Tuning a nanobody against a peptidase M41 domain-containing protein

The target is a peptidase M41 domain-containing protein from Enterobacteriaceae, possibly just one domain of it: MCIHLNLMIFTKIIRGFISAKHEAGHWITGWILEKASKDLVIATTNNGDSYCERNPHPDFVDLEQINSHLGNRIINLLSGAKSESLVCGEFNNEIYIHLIGDYKGAWPDYFMASELFRYYYRSLNPSCRKSFDEEWNLITKKTEEIIKQHELFINSVANEAIRRISGEQSLINFSQADMLNILENHSKGSLTECH

The starting binder is a 123-residue nanobody: EVQLLESGGGEVQPGGSLRLSCAASGFTVRKHFMSWYRQAPGKQREWVSIILGTLRTVYAESVKGRFTISRDNAKNTLYLQMSSLRAEDTAVYYCARNVPDRDGPDIDLTVYWGQGTLVTVKP

Modelled complex:
């Protein structure tokens, strides 16, 4: 085998796997919280972008709807890095902290989540809301709960992305129907791959 | 401090088998991308196999069906079971931990290497 081809395929495997976990996290939280997730696209090279397609943001008629959507949006933004950091049922905080560092792969998501949280916090009823840090922790915990509950789904998406990697193909596409099928099939699975 | 110590190399006839071991310390192999590379004399190092964080295994085409990567989490040890060995498999084999470094859309790899173990397949 050509050494150049060997390293190219290896790099695609790593990029595809990591990107698929990241976007599957966005997909599952967007789906669980608002049924907003559609197609998922995974780039296996640096010449393309991975993303989770979603429904447009809804119209709002009152503050409560804005609060709810902001909270869900923050959870969704945090989900990519949290999904990447989840290994065999445990969150690896060293991976997470690295990803959200300045100019790292999840920094744009984390920065936006942090900025939206400032608005979200101020939109909560001042007489009932917890402290800034406590409300942030509640959102973080909810994010982790959803991601952990769907670890099998997330890993199945990543494994399928790896299975589809081929020579010149730089993008791997999952329709919403594909994603829903994977979700249904893994609602009863186990984490046997972690043994 | 991260350390990777390979063992199990040796001399073998064509068609023979060997099992390489890689004892890891300073981190938990269960939670990381772990891989084997090899370097034949006068050639560039090439990737052989990887276990992704979920135990998904992937192989270079040249070894697919003949080599099996595995790990023992209780012993914090990575293995490469090699069978149907050929002269072209002669190389120093390296255990590696792959750490992706994501800078925006780009993914670079940081690789932590072991010292290597020599596998020689007689002509």
């Amino acid at each position: 085998m050509c050494i150049h081809l060997n390293l190219m395929i290896f790099t695609k495997i790593i990029r595809g796997f990591i990107s698929a976990k990241h976007e599957a996290g966005h997909w599952i939280t967007g789906w669980i919280l608002e049924k907003a997730s559609k197609d998922l696209v995974i780039a296996t090279t640096n010449n393309g972008d991975s993303y989770c397609e979603r429904n447009p943001h809804p119209d709002f008629v009152d503050l409560e709807q804005i609060n709810s959507h902001l909270g869900n949006r923050i959870i969704n933004l945090l989900s990519g890095a949290k999904s990447e950091s989840l290994v065999c049922g445990e969150f690896n905080n060293e991976i997470y902290i690295h990803l959200i560092g300045d100019y790292k792969g999840a920094w744009p998501d984390y920065f936006m989540a942090s900025e939206l949280f400032r608005y979200y916090y101020r939109s909560l009823n001042p007489s009932c809301r917890k402290s800034f840090d406590e409300e942030w922790n509640l959102i973080t915990k909810k994010t982790e709960e959803i991601i952990k509950q769907h670890e099998l789904f997330i890993n199945s998406v990543a494994n399928e992305a790896i299975r589809r990697i081929s020579g010149e193909q730089s993008l791997i596409n999952f329709s919403q129907a594909d994603m829903l099928n994977i979700l249904e099939n893994h609602s009863k699975g186990s984490l046997t791959e972690c043994h | 401090e991260v350390q990777l110590l390979e063992s199990g190399g040796g001399e073998v006839q064509p068609g023979g088998s060997l099992r390489l071991s890689c004892a890891a310390s300073g981190f938990t192999v269960r939670k990381h991308f772990m891989s084997w590379y090899r370097q034949a004399p006068g050639k560039q190092r090439e990737w052989v196999s990887i276990i992704l964080g979920t135990l998904r295994t992937v192989y270079a085409e040249s070894v697919k069906g003949r080599f099996t990567i595995s790990r023992d989490n209780a012993k914090n040890t990575l293995y490469l079971q090699m069978s149907s060995l050929r002269a072209e498999d002669t190389a120093v084999y390296y255990c590696a931990r792959n750490v992706p470094d994501r800078d925006g859309p780009d993914i670079d790899l940081t690789v932590y290497w072991g010292q290597g173990t020599l596998v020689t397949v007689k002509p």

The site centres on a target helix bearing the hydrophobic residues F10, I13, I14, F17 and I18. The nanobody covers them with its framework and its three binding loops, CDR1 to CDR3, which also reach nearby helices and loops. Numbering runs sequentially along each chain, without an antibody scheme.

Structures and outcomes alike are computed: a prediction, not an assay, decides each verdict. Each round makes substitutions in the current lead, the best design so far, and is judged against it.

1. Is D to K at position 106, in CDR3, an improvement or a regression for binding? A predicted improvement, and it becomes the current lead. Aspartate touches and hydrogen-bonds to target N46, while lysine keeps the contact without the bond. These contacts do not explain the gain.

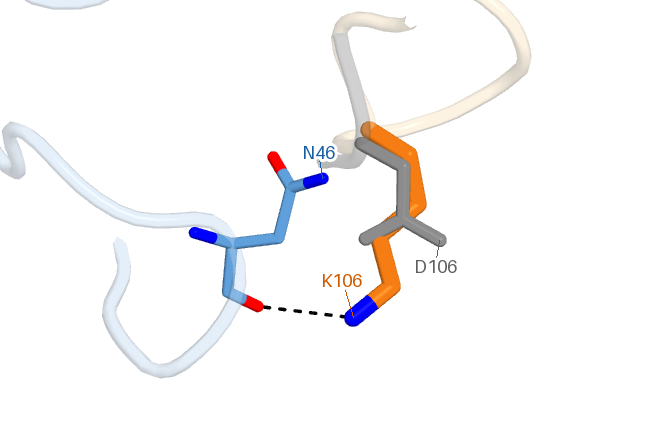
D to K at position 106 beside target N46, with the old side chain gray, the new one orange and the target blue. Dashes in these pictures mark polar contacts in a single prediction; the text counts only contacts that most of the models share.

2. How does K to D at position 31, with P to R at position 105, rate for binding? Beneficial, by prediction, and both carry forward. In CDR1, lysine only grazes target N92, whereas aspartate hydrogen-bonds to it. In CDR3, a proline that brushes target N46 gives way to an arginine that forms a salt bridge with target D49. Either new polar contact could contribute.

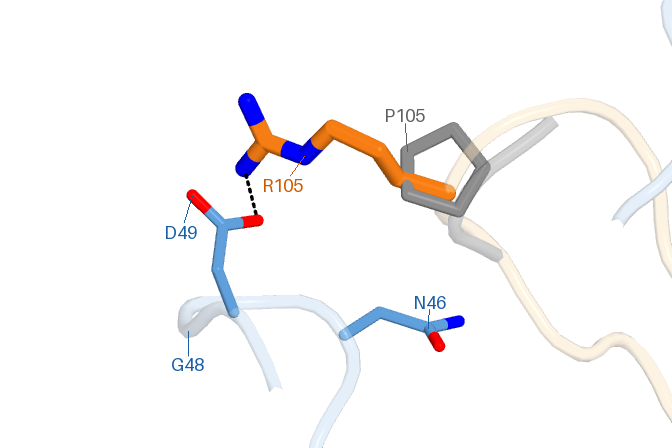
P to R at position 105, with target N46, G48 and D49.

3. Does R to E at position 102 make the binder stickier? No, it is predicted to be far less sticky, and the current lead stays. This CDR3 arginine lies against target I18, L99 and G105, hydrogen-bonds to H22 and pairs with the negative E84. The variant has no reliable modelled pose. Reversing the charge may be costly in this particular design, but there are no new contacts to confirm that.

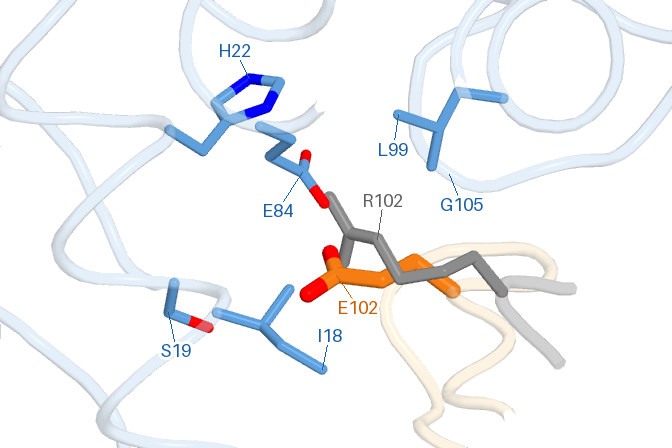
R to E at position 102, with target I18, H22, E84, L99 and G105.

4. What does I to F at position 50 mean for target engagement? Weaker engagement is expected, so isoleucine stays. From CDR2 it rests on target F10 and I14, while phenylalanine meets F10 and I13. Binder W47 and L52 lose target I13, and binder S35 loses F10. The ring plausibly disturbs a closely fitted patch.

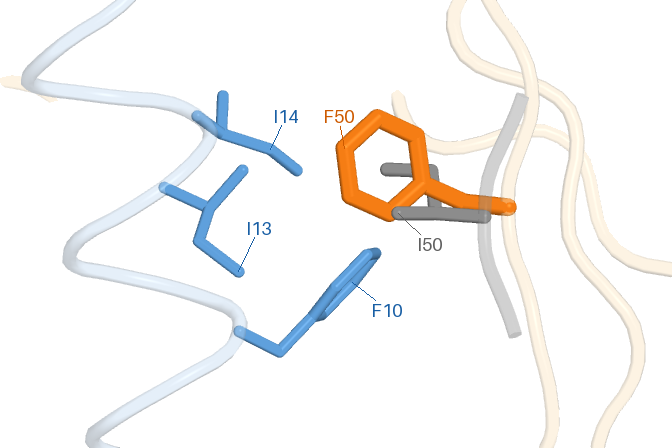
I to F at position 50, with target F10, I13 and I14.

5. What happens to binding with R to L at position 56 and N to I at position 98? Predicted binding stays level, and the pair is not kept. In CDR2, leucine adds target F17 and I162 to arginine's contact with N159. In CDR3, isoleucine touches target F10 and I14 as asparagine does, while binder S35 loses F10. The two substitutions could be neutral or could offset each other.

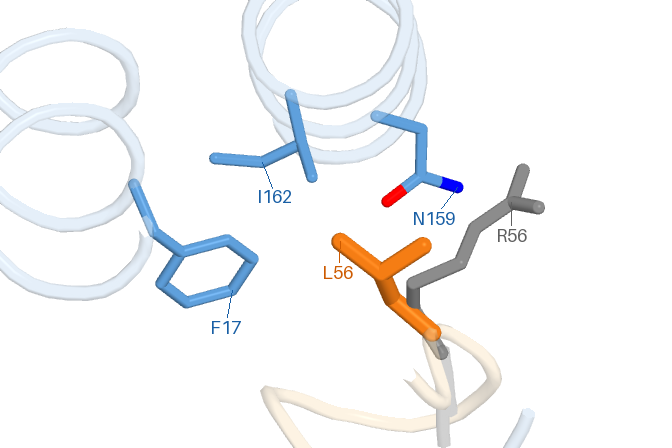
R to L at position 56, with target F17, N159 and I162.

6. Is N to T at position 98 a step forward or back for binding? A predicted step forward, giving a new current lead. Both side chains sit against target F10 and I14. Elsewhere, binder R30 gains target V87 and binder S35 loses F10. Threonine, less polar than asparagine and smaller than isoleucine, may suit this hydrophobic spot, though the contacts alone do not show why.

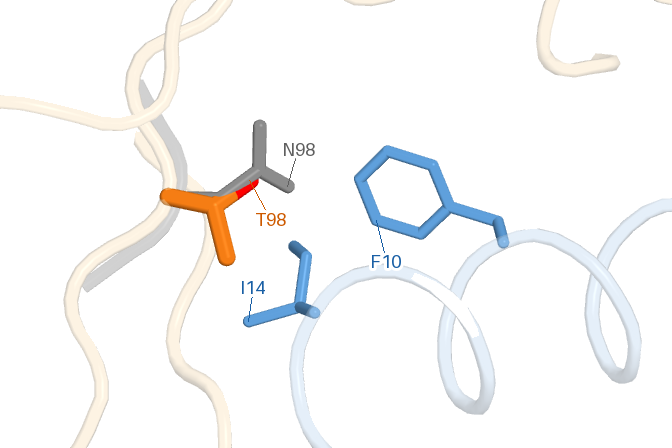
N to T at position 98, with target F10 and I14.

7. How should we rate G to L at position 53 together with R to E at position 102? Beneficial for modelled binding, and both carry forward. In CDR2, glycine only skims target F17, C88 and C194, while leucine settles onto F17. Glutamate keeps target I18, L99 and a backbone hydrogen bond with G105, but faces E84 with a like charge in place of a salt bridge. Binder R30 loses target V87, and binder R105 sits less closely against D49. The new hydrophobic contact may help accommodate a glutamate that fares badly in round 3, although leucine is not tested alone.

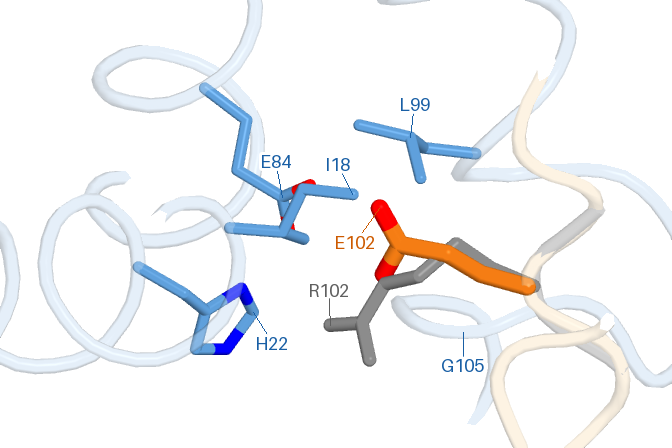
R to E at position 102, among target I18, H22, E84, L99 and G105.

8. Does K to D at position 106 make the binder stickier? No, it is computed to be about equally sticky, and lysine stays. Aspartate restores the hydrogen bond to target N46. Around it, a backbone bond to target R15 passes from binder I107 to R105, and hydrophobic contacts are both gained and lost. Lysine's advantage in round 1 seems to depend on the surrounding design.

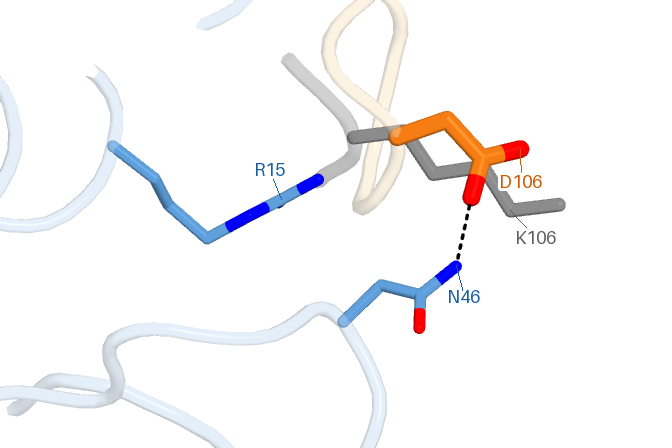
K to D at position 106, with target R15 and N46.

9. What follows for engagement from S to L at position 35 and I to L at position 50? Far weaker predicted engagement, so neither is kept. In CDR1, L35 presses on target F10, which serine hardly reaches, while L50 trades F10 for I13 and keeps I14. Despite some gains elsewhere, binder R30, W47 and L52 lose target C88, I9 and I13, respectively. Crowding around F10 is a possible cause, but the blame cannot be divided.

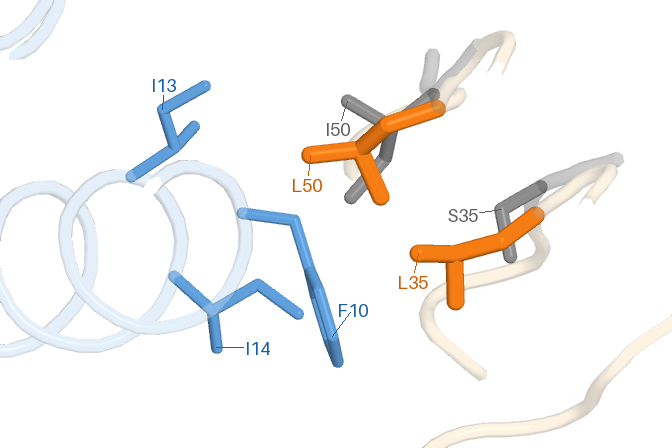
I to L at position 50 and S to L at position 35, with target F10, I13 and I14.

10. What happens to binding when the binder carries L to G at position 55? It is expected to stay level, and the current lead stands. This CDR2 leucine leans on target C194, whereas glycine just brushes E193. Other contacts go too, including binder T54's hydrogen bond to target N159, yet the leucine appears dispensable.

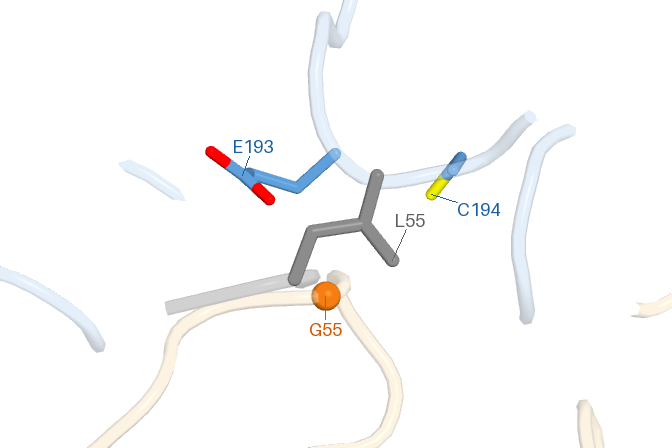
L to G at position 55, with target E193 and C194.

11. Is R to L at position 56, on its own, an improvement or a regression? An improvement in predicted binding, and it joins the current lead. Arginine lies along target N159, I162 and R163, and leucine keeps the first two. It plausibly helps by removing a positive charge beside R163 while offering I162 a hydrophobic partner. Round 5 differs in both background and accompanying substitution, so either could account for the level result there.

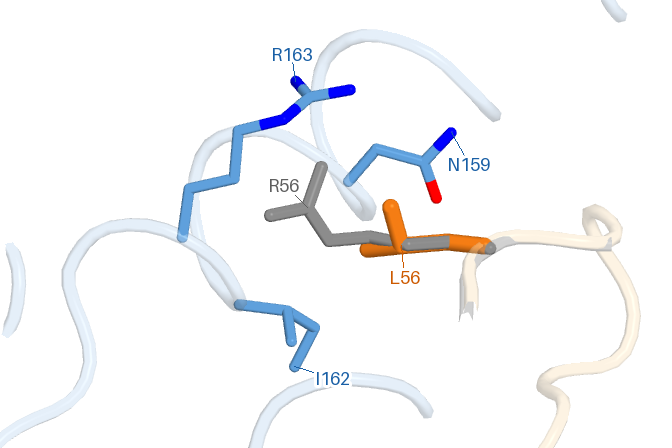
R to L at position 56, with target N159, I162 and R163.

12. How does F to Y at position 33, with R to L at position 105, rate? Very harmful to predicted binding, and both are dropped. In CDR1, phenylalanine covers target I14, F17 and I18, while tyrosine loses I14. Leucine gives up the salt bridge to target D49 and finds no lasting contact. Binder R30, W47 and L52 also lose contacts. A hydroxyl on a hydrophobic surface, the missing bridge or both may be responsible.

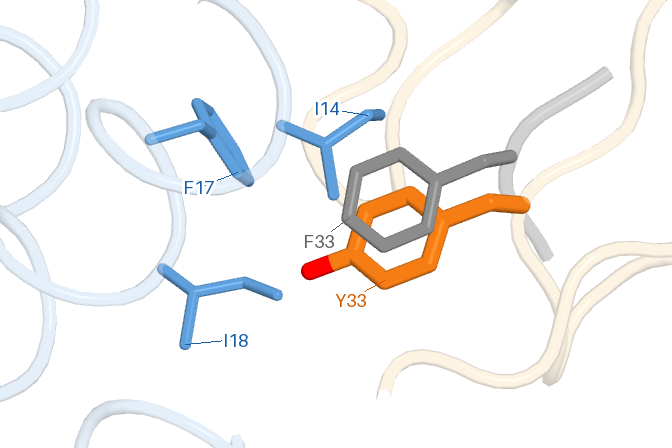
F to Y at position 33, with target I14, F17 and I18.

13. Do I to D at position 50 and I to H at position 107 make the binder stickier? No, far less sticky by prediction, and neither is kept. I50 covers target F10 and I14. In CDR3, I107 touches target R15 and I18, and its backbone hydrogen-bonds to R15 and N46. The variant cannot be placed on the target with confidence. Burying a charge at position 50 is a reasonable suspect, but histidine may contribute.

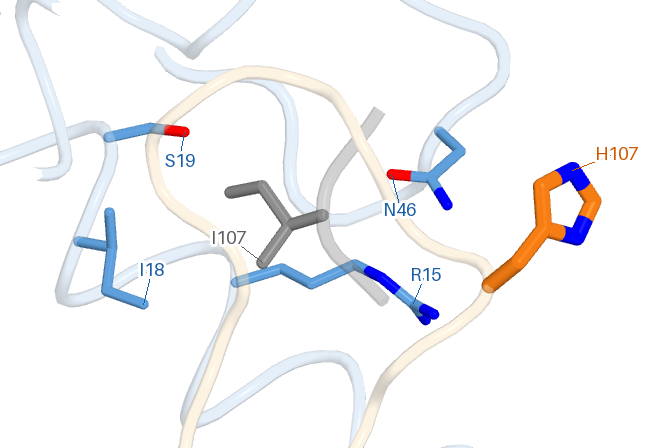
I to H at position 107, laid onto the earlier design's pose, with target R15, I18, S19 and N46.

14. What is the consequence of D to N at position 101 for engagement? No clear change is predicted, so aspartate stays. From CDR3 it hydrogen-bonds to target H98 and forms a salt bridge with target K104. Asparagine makes only a hydrogen bond to that lysine, and binder N73 loses its bond to target C194. A neutral polar side chain seems sufficient here.

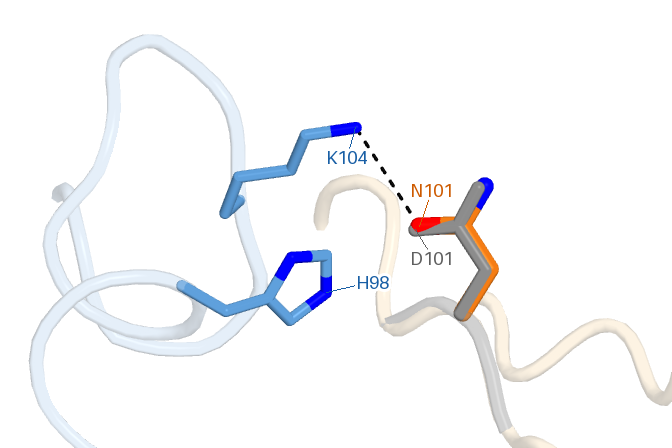
D to N at position 101, with target H98 and K104.

15. What happens to binding with H to S at position 32 and E to R at position 102? Computed binding stays level, and the current lead is unchanged. Neither residue at position 32, in CDR1, holds a steady target contact. Arginine regains the salt bridge with target E84, and binder I50 picks up target I13. The contacts do not explain why this better charge match brings no gain.

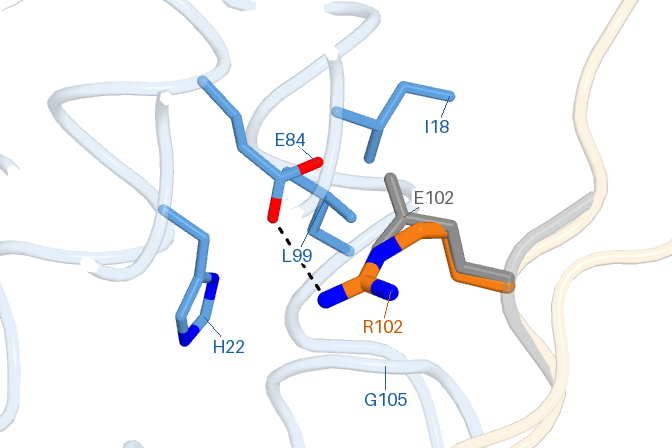
E to R at position 102, with target I18, H22, E84, L99 and G105.

16. Is D to Y at position 103, with K to D at position 106, an improvement or a regression? Neither: predicted binding is on par, and the pair is set aside. The new CDR3 tyrosine rests against the target's own Y103, which aspartate scarcely reaches. Position 106 touches target N46 either way. Added contact need not mean a better design.

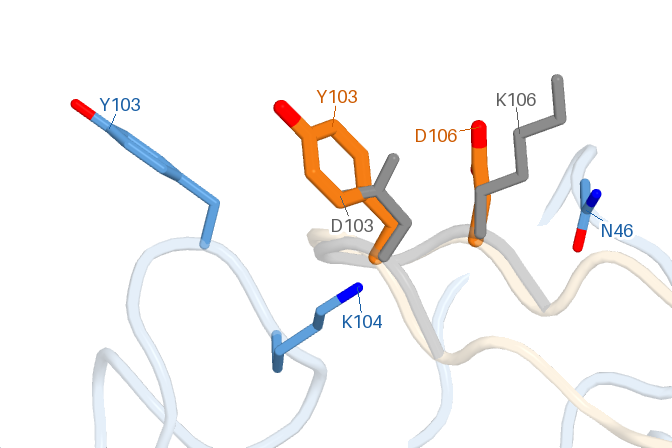
D to Y at position 103 and K to D at position 106, with target N46, Y103 and K104.

17. How do T to S at position 54 and R to Q at position 105 rate? Neutral for modelled binding, and neither carries forward. In CDR2, serine retains threonine's contacts with target F17 and N155 and its hydrogen bond to N159. Glutamine only grazes target N46 and D49, and a few contacts elsewhere fade. The salt bridge from position 105 appears not to be essential, which shifts suspicion in round 12 toward the tyrosine.

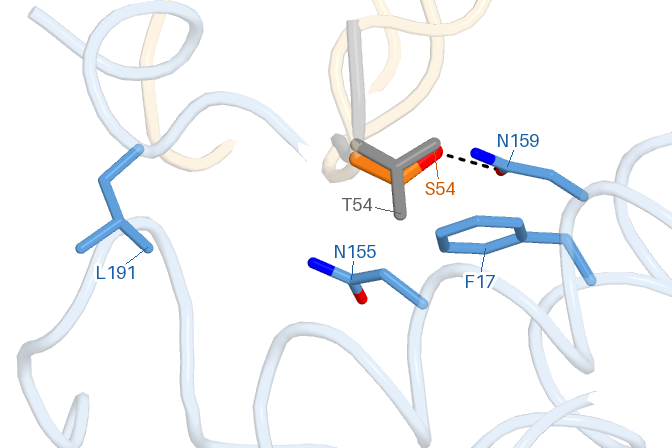
T to S at position 54, with target F17, N155, N159 and L191.

18. What do F to M at position 33 and T to Y at position 54 mean for engagement? Far weaker engagement is predicted, and both are dropped. Methionine keeps target I14, F17 and I18. Tyrosine leaves target F17 and N159, instead touching L191 and C194 and hydrogen-bonding to E151, N155 and the backbone of C88. Binder D31, W47 and L55 lose contacts. The bulky tyrosine may shift the fit, or position 33 may need its ring.

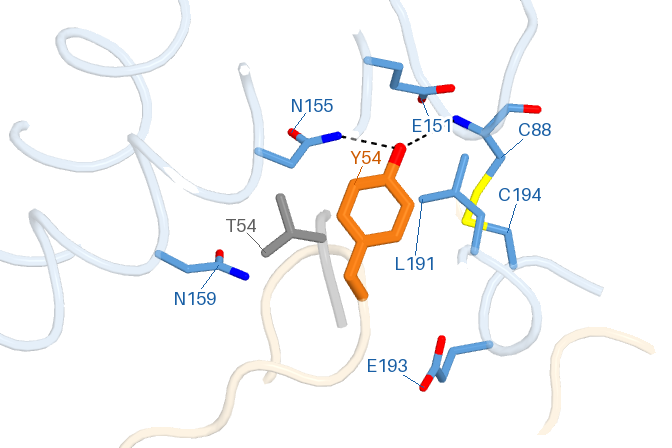
T to Y at position 54, with target C88, E151, N155, N159, L191 and C194.

The best design overall comes from round 11 and is predicted to bind far better than the start. It carries the new residues D31, L53, L56, T98, E102, R105 and K106.

Its sequence is: EVQLLESGGGEVQPGGSLRLSCAASGFTVRDHFMSWYRQAPGKQREWVSIILLTLLTVYAESVKGRFTISRDNAKNTLYLQMSSLRAEDTAVYYCARTVPDEDGRKIDLTVYWGQGTLVTVKP

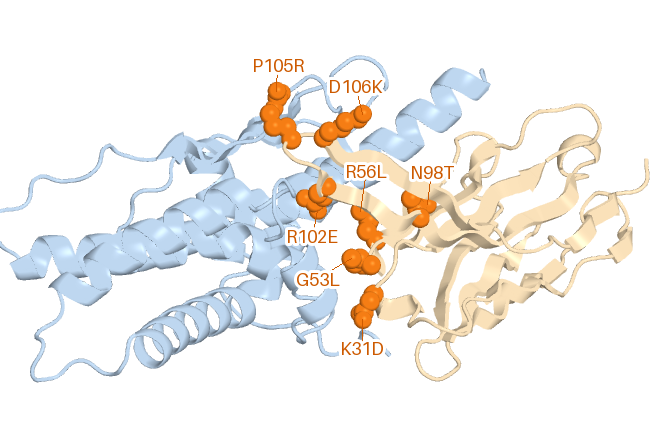
The final complex, with the target pale blue, the binder pale orange and the side chains that differ from the start as orange spheres.

The predictions favor a closely fitted hydrophobic cover for the target's central helix. Binder F33, Y37, W47, I50, L52, L53, I107 and L109 supply it, alongside a compact threonine at position 98. Beside target I162 and R163, they prefer leucine to arginine at binder position 56. Binder position 54 appears to suit a small hydroxyl side chain that can bond to target N159.

The polar contacts look more forgiving. Binder D31 bonds to target N92, and the CDR3 backbone bonds to target R15, N46, Y103 and G105. Binder positions 101, 105 and 106 each accept more than one polar side chain. Position 102 takes either charge in designs with L53, though glutamate fares badly in an earlier design without it.

What the predictions discourage is reshaping the core. Every variant that replaces binder I50 or F33 ranks lower, even with a similar side chain, although only phenylalanine at position 50 is tested alone. They favor keeping both residues and avoiding added bulk or charge against target F10 and I14.